# Side-chain changes in a minibinder against an Enterococcus Panacea domain protein

The target was the antitoxin SocA-like Panacea domain-containing protein from Enterococcus.

Target sequence: MHKPKDVAKWFVANTDVASGSQITPLKIQKLLYYAQAWYLAIYNEPLMDTEFEAWAHGPVVPEVYHGLSDFKYNPVSISAEYFSDAEEVSCEQEVDLLQQIMDIYGIYDGKYLEKLTHQEDPWIQTRGDLPPEARCNEVISREVMKDFYRNMQGE

Starting binder sequence: SIADEDADAFEEYLWFLYDEGLLTLEELRGLAEMAEAPQGIARQQLEEIDERARRGEISRREHRRLRREVRRAFRKALDEIDEIIQAIQAAGQ

In silico complex, binder last:
């Protein structure tokens, strides 16, 4: 299991800026979410030792948000101090999944990914009856994440 | 467009601040509204630059350079709005 910063650093290091894709702190959150969710669905274990909270604009890892908050809405630099103690993700199975996540989701901007998470059970169930704009720090269940994306794959 | 991408990233940043309790919903909406005019200007400028490139009036290198300049100017406008956010944070402790 990795720290969320290890996976975040991998995404920053592997973003192709020449394709017009920019990785902001906000987009990192969505990529981390889908990496964890699909790793749970495919391998039945978490990729990261972290939880995701159901914030109004989609799933968030608060630690990563705070660690990268100085970038605000700008692209994150691989040289960020937050990444200085991050460990490399080098396991073939893990890297394979991260590359697939980047290929599938990395082409979308954060707003599209936010809308996507808003239409999926893990975020919806955690929000319950809360209005769409209400603040929420409830943890999204790993079992709900695993079951939802596993069922999506089986279609 | 790249202007819409930057505007979306800025709005997501406002939502993070709101979720943290650092902005009210009213403040978030007002700040997002302030970005609309600069976004519209950037979008119009990008369209004009893209049309000139389609007509062959500028090189590919000049097309990329001009688009970068528009993006930089729009991001500077967003930075100016962000200064208001910083003032709100400082006043509220």
């Amino acid at each position: 299991m990795h720290k969320p910063k290890d996976v975040a650093k991998w995404f920053v290091a592997n973003t192709d800026v020449a394709s017009g894709s920019q990785i902001t702190p906000l987009k990192i959150q969505k990529l981390l979410y889908y990496a964890q969710a699909w790793y749970l669905a495919i391998y039945n274990e978490p990729l990261m030792d972290t939880e995701f909270e159901a914030w109004a604009h989609g799933p968030v890892v608060p630690e990563v948000y705070h660690g990268l908050s100085d970038f605000k809405y700008n692209p994150v630099s691989i040289s960020a101090e937050y990444f200085s103690d991050a460990e490399e993700v080098s396991c073939e199975q893990e890297v394979d999944l991260l590359q697939q996540i980047m290929d599938i989701y990395g082409i979308y901007d954060g707003k599209y990914l936010e809308k996507l998470t808003h239409q999926e059970d893990p975020w919806i169930q955690t929000r319950g009856d809360l209005p769409p704009e209400a603040r929420c720090n409830e943890v999204i269940s790993r079992e709900v994440m695993k079951d939802f994306y596993r069922n999506m794959q089986g279609e | 467009s790249i202007a819409d991408e930057d505007a979306d990233a800025f709005e997501e940043y406002l939502w993070f601040l709101y979720d943290e309790g650092l902005l009210t919903l009213e403040e978030l909406r007002g700040l997002a509204e302030m970005a609309e005019a600069p976004q519209g200007i950037a979008r119009q400028q990008l369209e004009e630059i893209d049309e000139r490139a389609r007509r062959g009036e500028i090189s590919r290198r000049e097309h990329r350079r001009l688009r970068r300049e528009v993006r930089r100017a729009f991001r500077k406008a967003l930075d100016e709005i962000d200064e208001i956010i910083q003032a709100i944070q400082a006043a509220g402790q």

Every structure and every verdict on binding here came from a computed prediction, and none was measured.

## The first helix against target Tyr65 and Tyr73

The first step made Phe16Val in the binder's first helix, and predicted binding was about the same. Phe16 had rested against target Leu26, Gln29, Trp55 and Tyr65. Valine lost Gln29 but reached His57 and kept the others, so a smaller hydrophobic side chain could apparently serve here. The starting design remained the incumbent, the best so far.

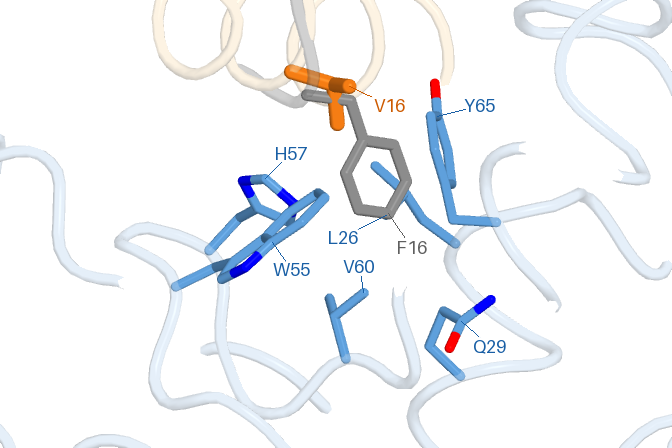
Phe16Val beside target Leu26, Trp55 and Tyr65, with the old side chain gray, the new one orange and target residues blue. Dashes in these pictures mark polar contacts in a single prediction; the discussion ignores those that don't recur across predictions.

With Phe10His/Phe16Ile, predicted affinity was far lower. Binder Phe10 had lain against target Tyr73, so both changes altered aromatic packing. The variant could not be placed reliably on the target, and neither change could be blamed alone.

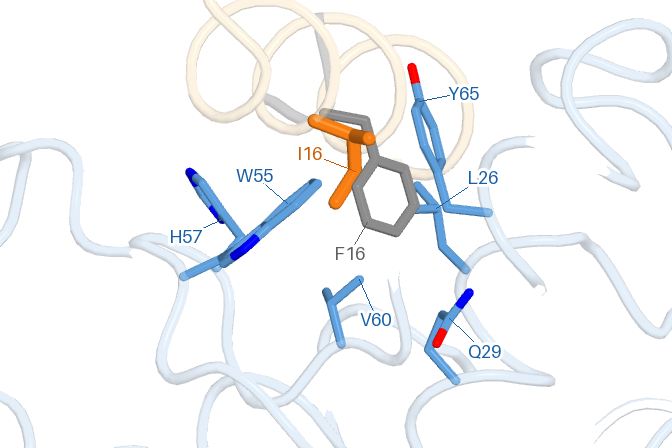
Phe16Ile among target Leu26, Trp55, His57 and Tyr65.

Phe10Arg/Phe16Ser/Glu20Phe was also predicted to bind far worse. It made both phenylalanine sites polar and removed the binder Glu20 carboxylate, which had hydrogen-bonded to target His66. Any of these losses could have mattered, but no trustworthy complex emerged to show which.

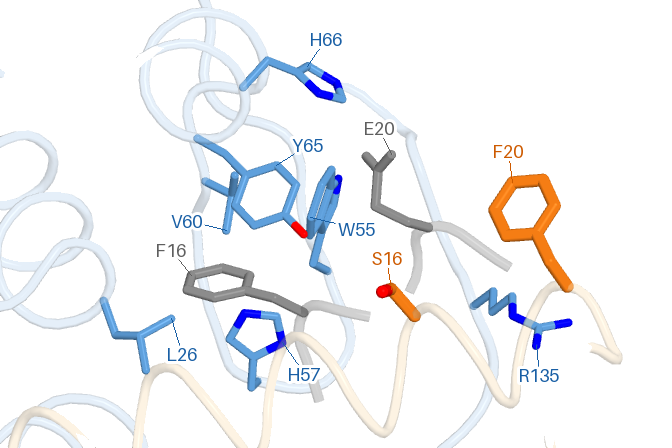
Glu20Phe and Phe16Ser, overlaid on the earlier design's pose, near target Trp55, Tyr65 and His66.

Tyr13Asp/Gly21Asp gave much weaker predicted binding. Binder Tyr13 had leaned on target Lys72 and Tyr73, while Gly21, in the following loop, only grazed target Arg135. Losing the ring seemed the likelier cause, although the variant's position on the target was uncertain.

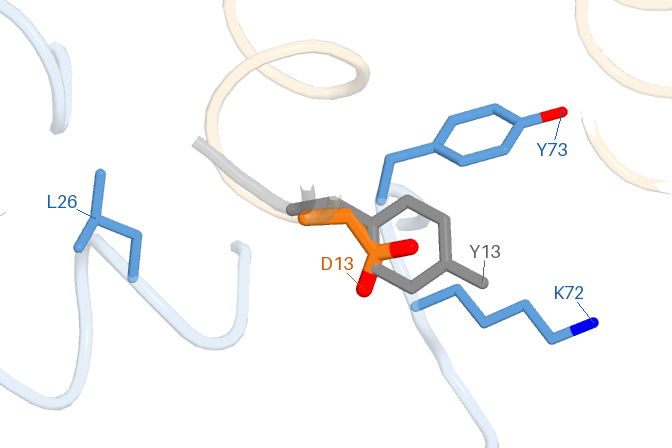
Tyr13Asp with target Leu26, Lys72 and Tyr73.

## Target Trp55 and the loop around Arg135

Asp19Gln, near the end of the first helix, was expected to help, and it entered the incumbent. Aspartate had contacted only target Trp55. Glutamine kept that contact, reached target Arg135 and hydrogen-bonded to the backbone of Cys136. Its extra length and its amide, which can donate hydrogen bonds, probably suited this loop.

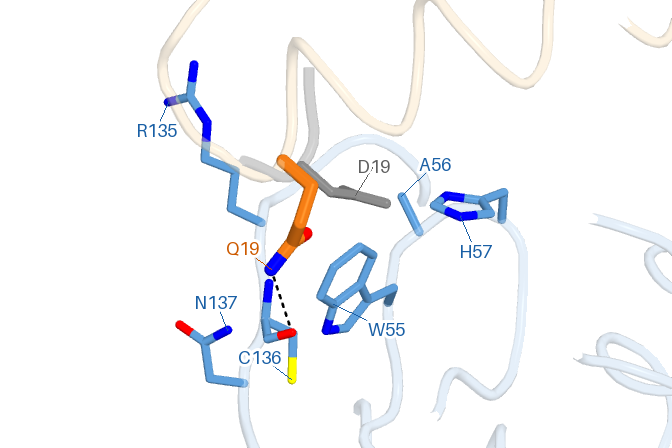
Asp19Gln beside target Trp55, Arg135 and Cys136.

Next came Gln19Arg, for which predicted affinity was lower. Arginine retained the bond to target Cys136 and added one to Asn137, but brought positive charge close to Arg135. Binder Tyr18 also lost its hydrogen bonds to that loop, and binder Trp15 lost contact with target Ala56. Repulsion and disturbed neighbours plausibly outweighed the gains.

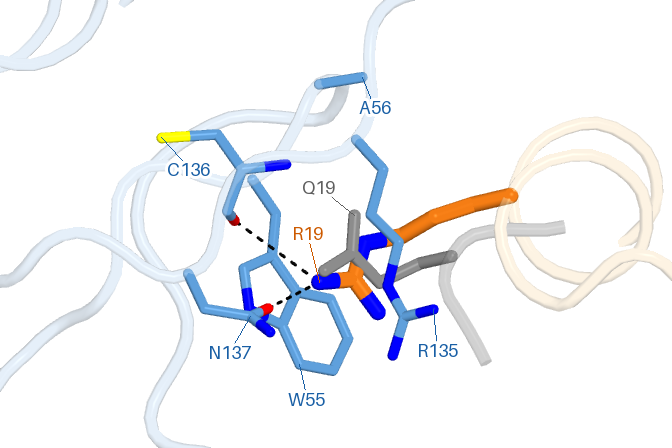
Gln19Arg with target Arg135, Cys136 and Asn137.

Gln19Met/Leu25Phe/Leu78Met, one change in each helix, was predicted to bind worse. Met19 lay against target Trp55, Arg135 and Cys136 but lacked glutamine's hydrogen bond. Binder Phe25 still met target Glu133, and Met78 preserved leucine's contacts with target Tyr73. That pointed toward position 19 without isolating it.

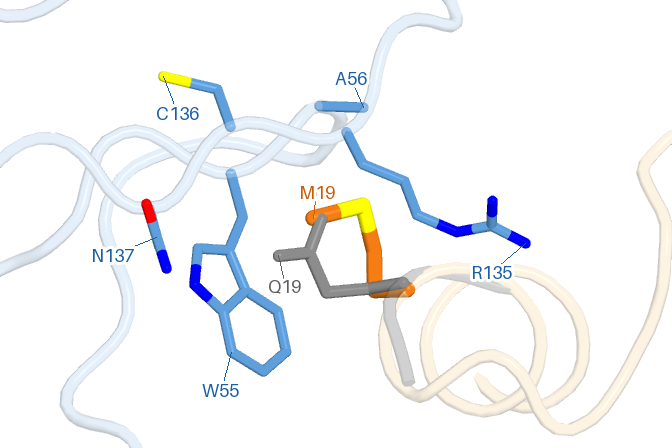
Gln19Met near target Trp55, Arg135 and Cys136.

## Along the first helix from target Leu26

Predicted binding was stronger with Glu12Ser/Arg71Ser, and both changes were carried forward. Binder Glu12 had touched target Leu26 while sitting near the likewise negative Glu114. Serine kept the packing without the charge. In the third helix, Ser71 gave up arginine's hydrogen bond to target Gln22. Relief of repulsion was the natural reading, though the changes were not tested separately.

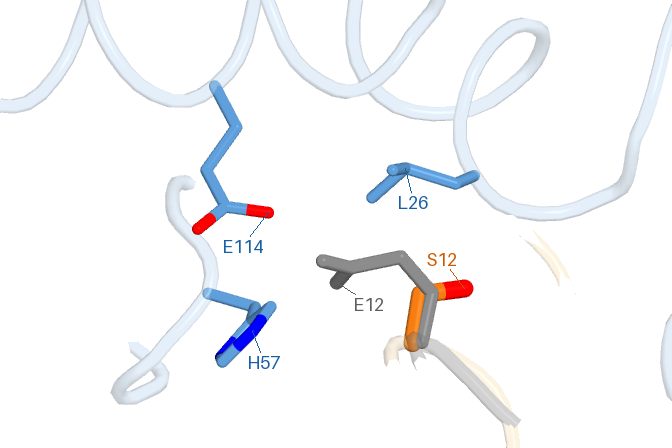
Glu12Ser beside target Leu26, His57 and Glu114.

Tyr13Asp, now made alone, left predicted affinity far lower. Aspartate still touched target Lys72 but no longer reached Tyr73, and the salt bridge from binder Glu11 to target Lys111 disappeared. A carboxylate near a lysine might look attractive, yet it evidently could not replace the packing of the tyrosine ring.

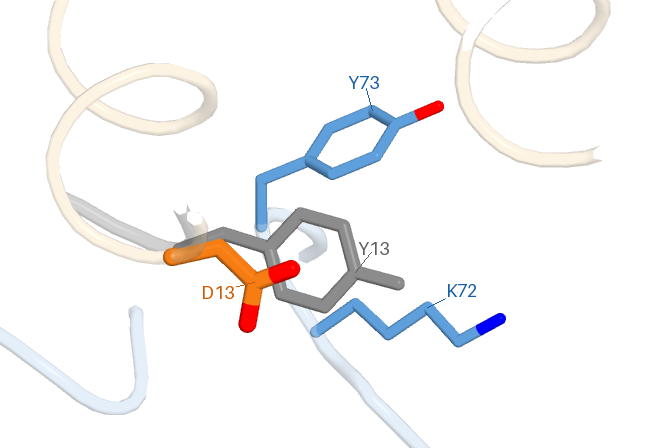
Tyr13Asp next to target Lys72 and Tyr73.

Phe16Met/Gln19His left predicted binding essentially unchanged, so the incumbent stood. Met16 held target Trp55 and Tyr65 but lost Leu26. His19 exchanged the bond to target Cys136 for hydrogen bonds to Trp55 and Asn137. Another polar side chain thus seemed acceptable at position 19, although opposing effects could have cancelled.

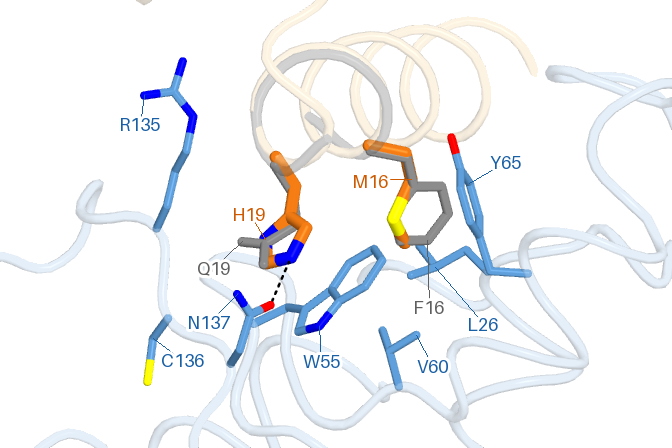
Gln19His and Phe16Met among target Leu26, Trp55, Tyr65 and Asn137.

The pair Tyr18Ile/Gln19Arg was expected to hurt greatly. Binder Tyr18 had lain against target Arg135 and hydrogen-bonded to the backbone of Glu133, a bond an isoleucine side chain cannot make. That loss may have compounded the arginine's earlier drawbacks, but the modelled complex was too uncertain to read.

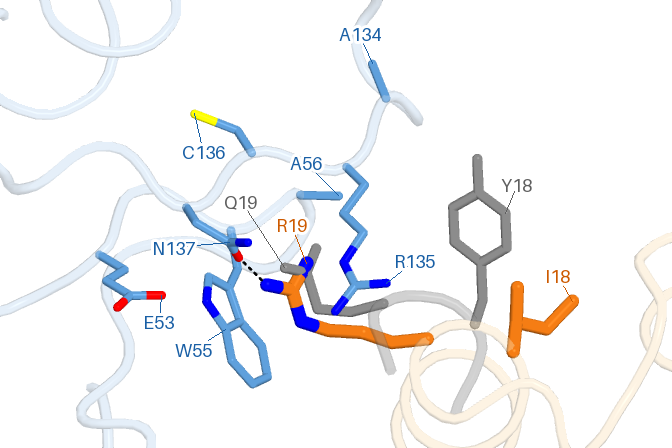
Gln19Arg and Tyr18Ile near target Trp55, Ala134, Arg135 and Cys136.

For Phe16Leu, predicted binding was weaker. Leucine stayed against target Trp55 and Tyr65 but lost Leu26, and binder Glu20 no longer packed against target His66. The tolerated valine had kept Leu26. However, the methionine variant had shared both of leucine's losses without a net penalty, so the contacts did not fully explain this result.

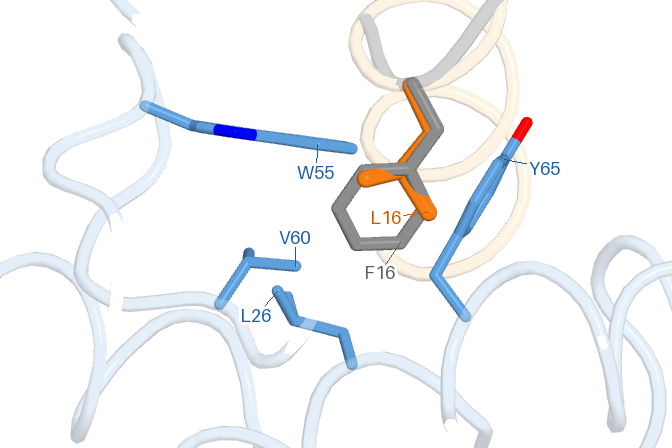
Phe16Leu with target Leu26, Trp55, Val60 and Tyr65.

## The third helix and the edges of the interface

Gln19Met/Arg75Asn/Asp79Leu was predicted to bind worse. Met19 again lacked the bond to target Cys136, Asn75 lost arginine's bond to target Asn74, and Leu79 only brushed target Tyr73, to which aspartate had hydrogen-bonded. Binder Leu78 and Asp82 also lost interactions with that tyrosine. The cost could have arisen at either end of the interface.

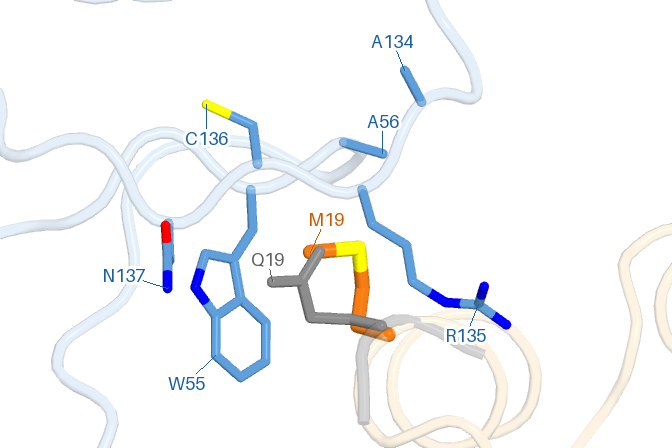
Gln19Met beside target Trp55, Arg135, Cys136 and Asn137.

Glu20Arg/Leu25Arg lowered predicted affinity. Arg20 still lay against target Tyr65 and His66 but lost the hydrogen bond to the histidine. Arg25 replaced leucine's packing against target Glu133 with a salt bridge. Such charge pairs often gain little because both partners must shed water, which may explain why this one did not rescue the variant.

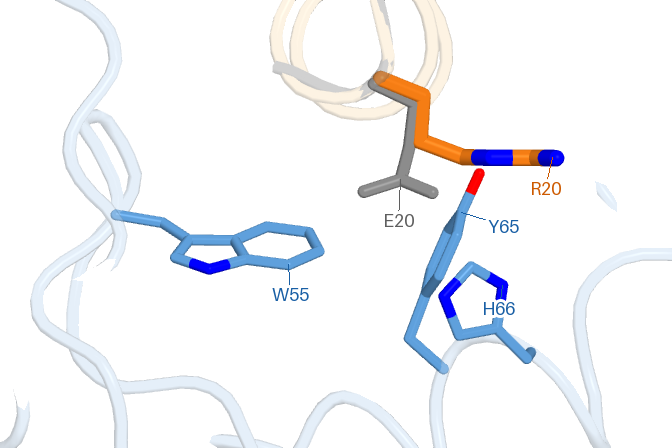
Glu20Arg near target Trp55, Tyr65 and His66.

Ser71Arg/Arg75Met/Gln89Ile, all in the third helix, was predicted to bind better and became the incumbent. Arg71 restored the hydrogen bond to target Gln22, and Met75 traded the bond to target Asn74 for packing against Tyr73. Position 89 had no lasting target contact before or after. A flexible methionine suits an aromatic face, but the credit belonged to the set.

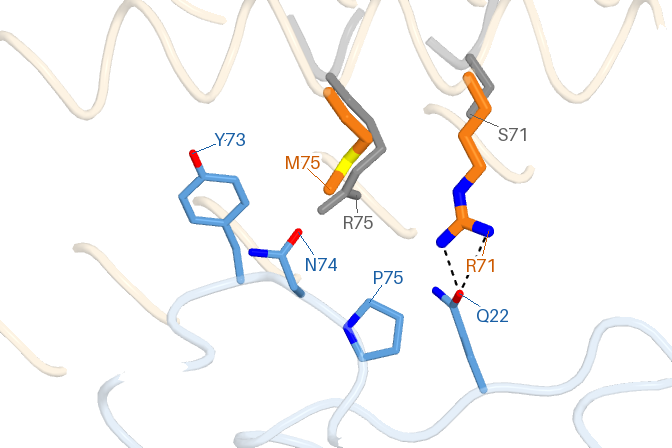
Arg75Met and Ser71Arg with target Gln22, Tyr73, Asn74 and Pro75.

With Glu5Tyr/Thr24Gln/Arg71Tyr, predicted binding was weaker. Binder Tyr5 removed a negative charge near target Asp109, lay along target Gln22, Ile23 and Thr24, and hydrogen-bonded to the backbone there. Binder position 24 only skimmed target Arg135 either way, while Tyr71 lost the bond to target Gln22. That loss may have contributed, but the earlier Ser71 variant had tolerated it, so the contacts offered no clear explanation.

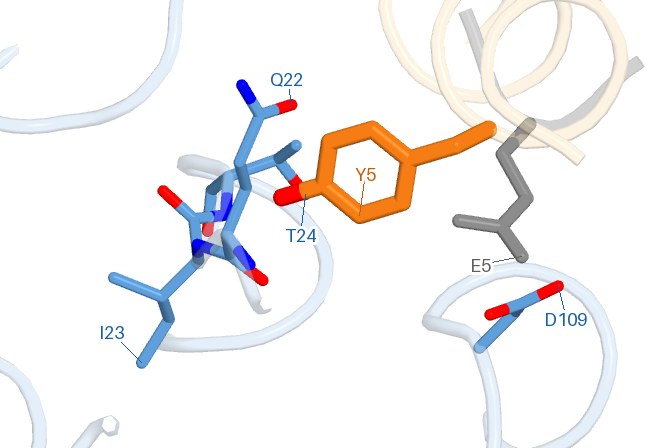
Glu5Tyr beside target Gln22, Ile23, Thr24 and Asp109.

## The whole interface

The best design overall carried Glu12Ser/Asp19Gln/Arg75Met/Gln89Ile, with Arg71 back as it began. Its predicted affinity was far higher than that of the start, and its interface was modelled with confidence.

Final binder sequence: SIADEDADAFESYLWFLYQEGLLTLEELRGLAEMAEAPQGIARQQLEEIDERARRGEISRREHRRLRREVRRAFMKALDEIDEIIQAIIAAGQ

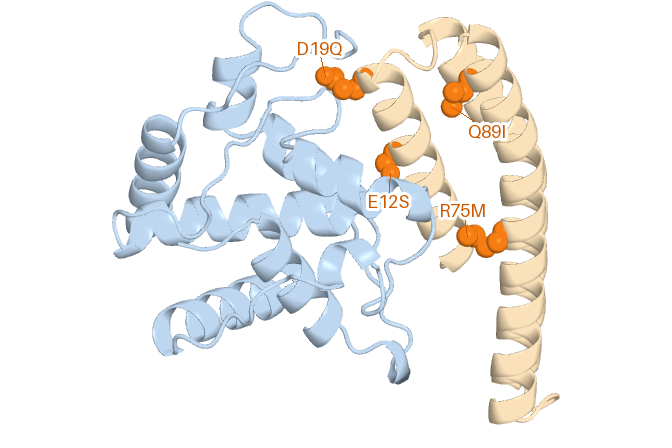
The final complex, with the target pale blue, the binder pale orange and side chains that differ from the start as orange spheres.

The predictions favored a binder whose first helix carried most of the interface. The clearest preference was for keeping the ring of Tyr13 against target Lys72 and Tyr73. Binder Phe10 and Tyr18 also looked worth keeping, though they were only changed alongside other residues. Position 16 suited phenylalanine or valine, both of which spanned target Leu26, Trp55 and Tyr65. Position 19 did best with a neutral hydrogen-bonding side chain, glutamine or perhaps histidine.

On the evidence of combined changes, the predictions also favored a small uncharged residue at binder position 12 and glutamate at 20. In the third helix they favored Met75, Leu78 and Asp79 gathered around target Tyr73, with Arg71 reaching target Gln22. They argued against aspartate at 13, leucine at 16, and arginine or probably methionine at 19, and suggested keeping like charges away from target Arg135 and Glu114.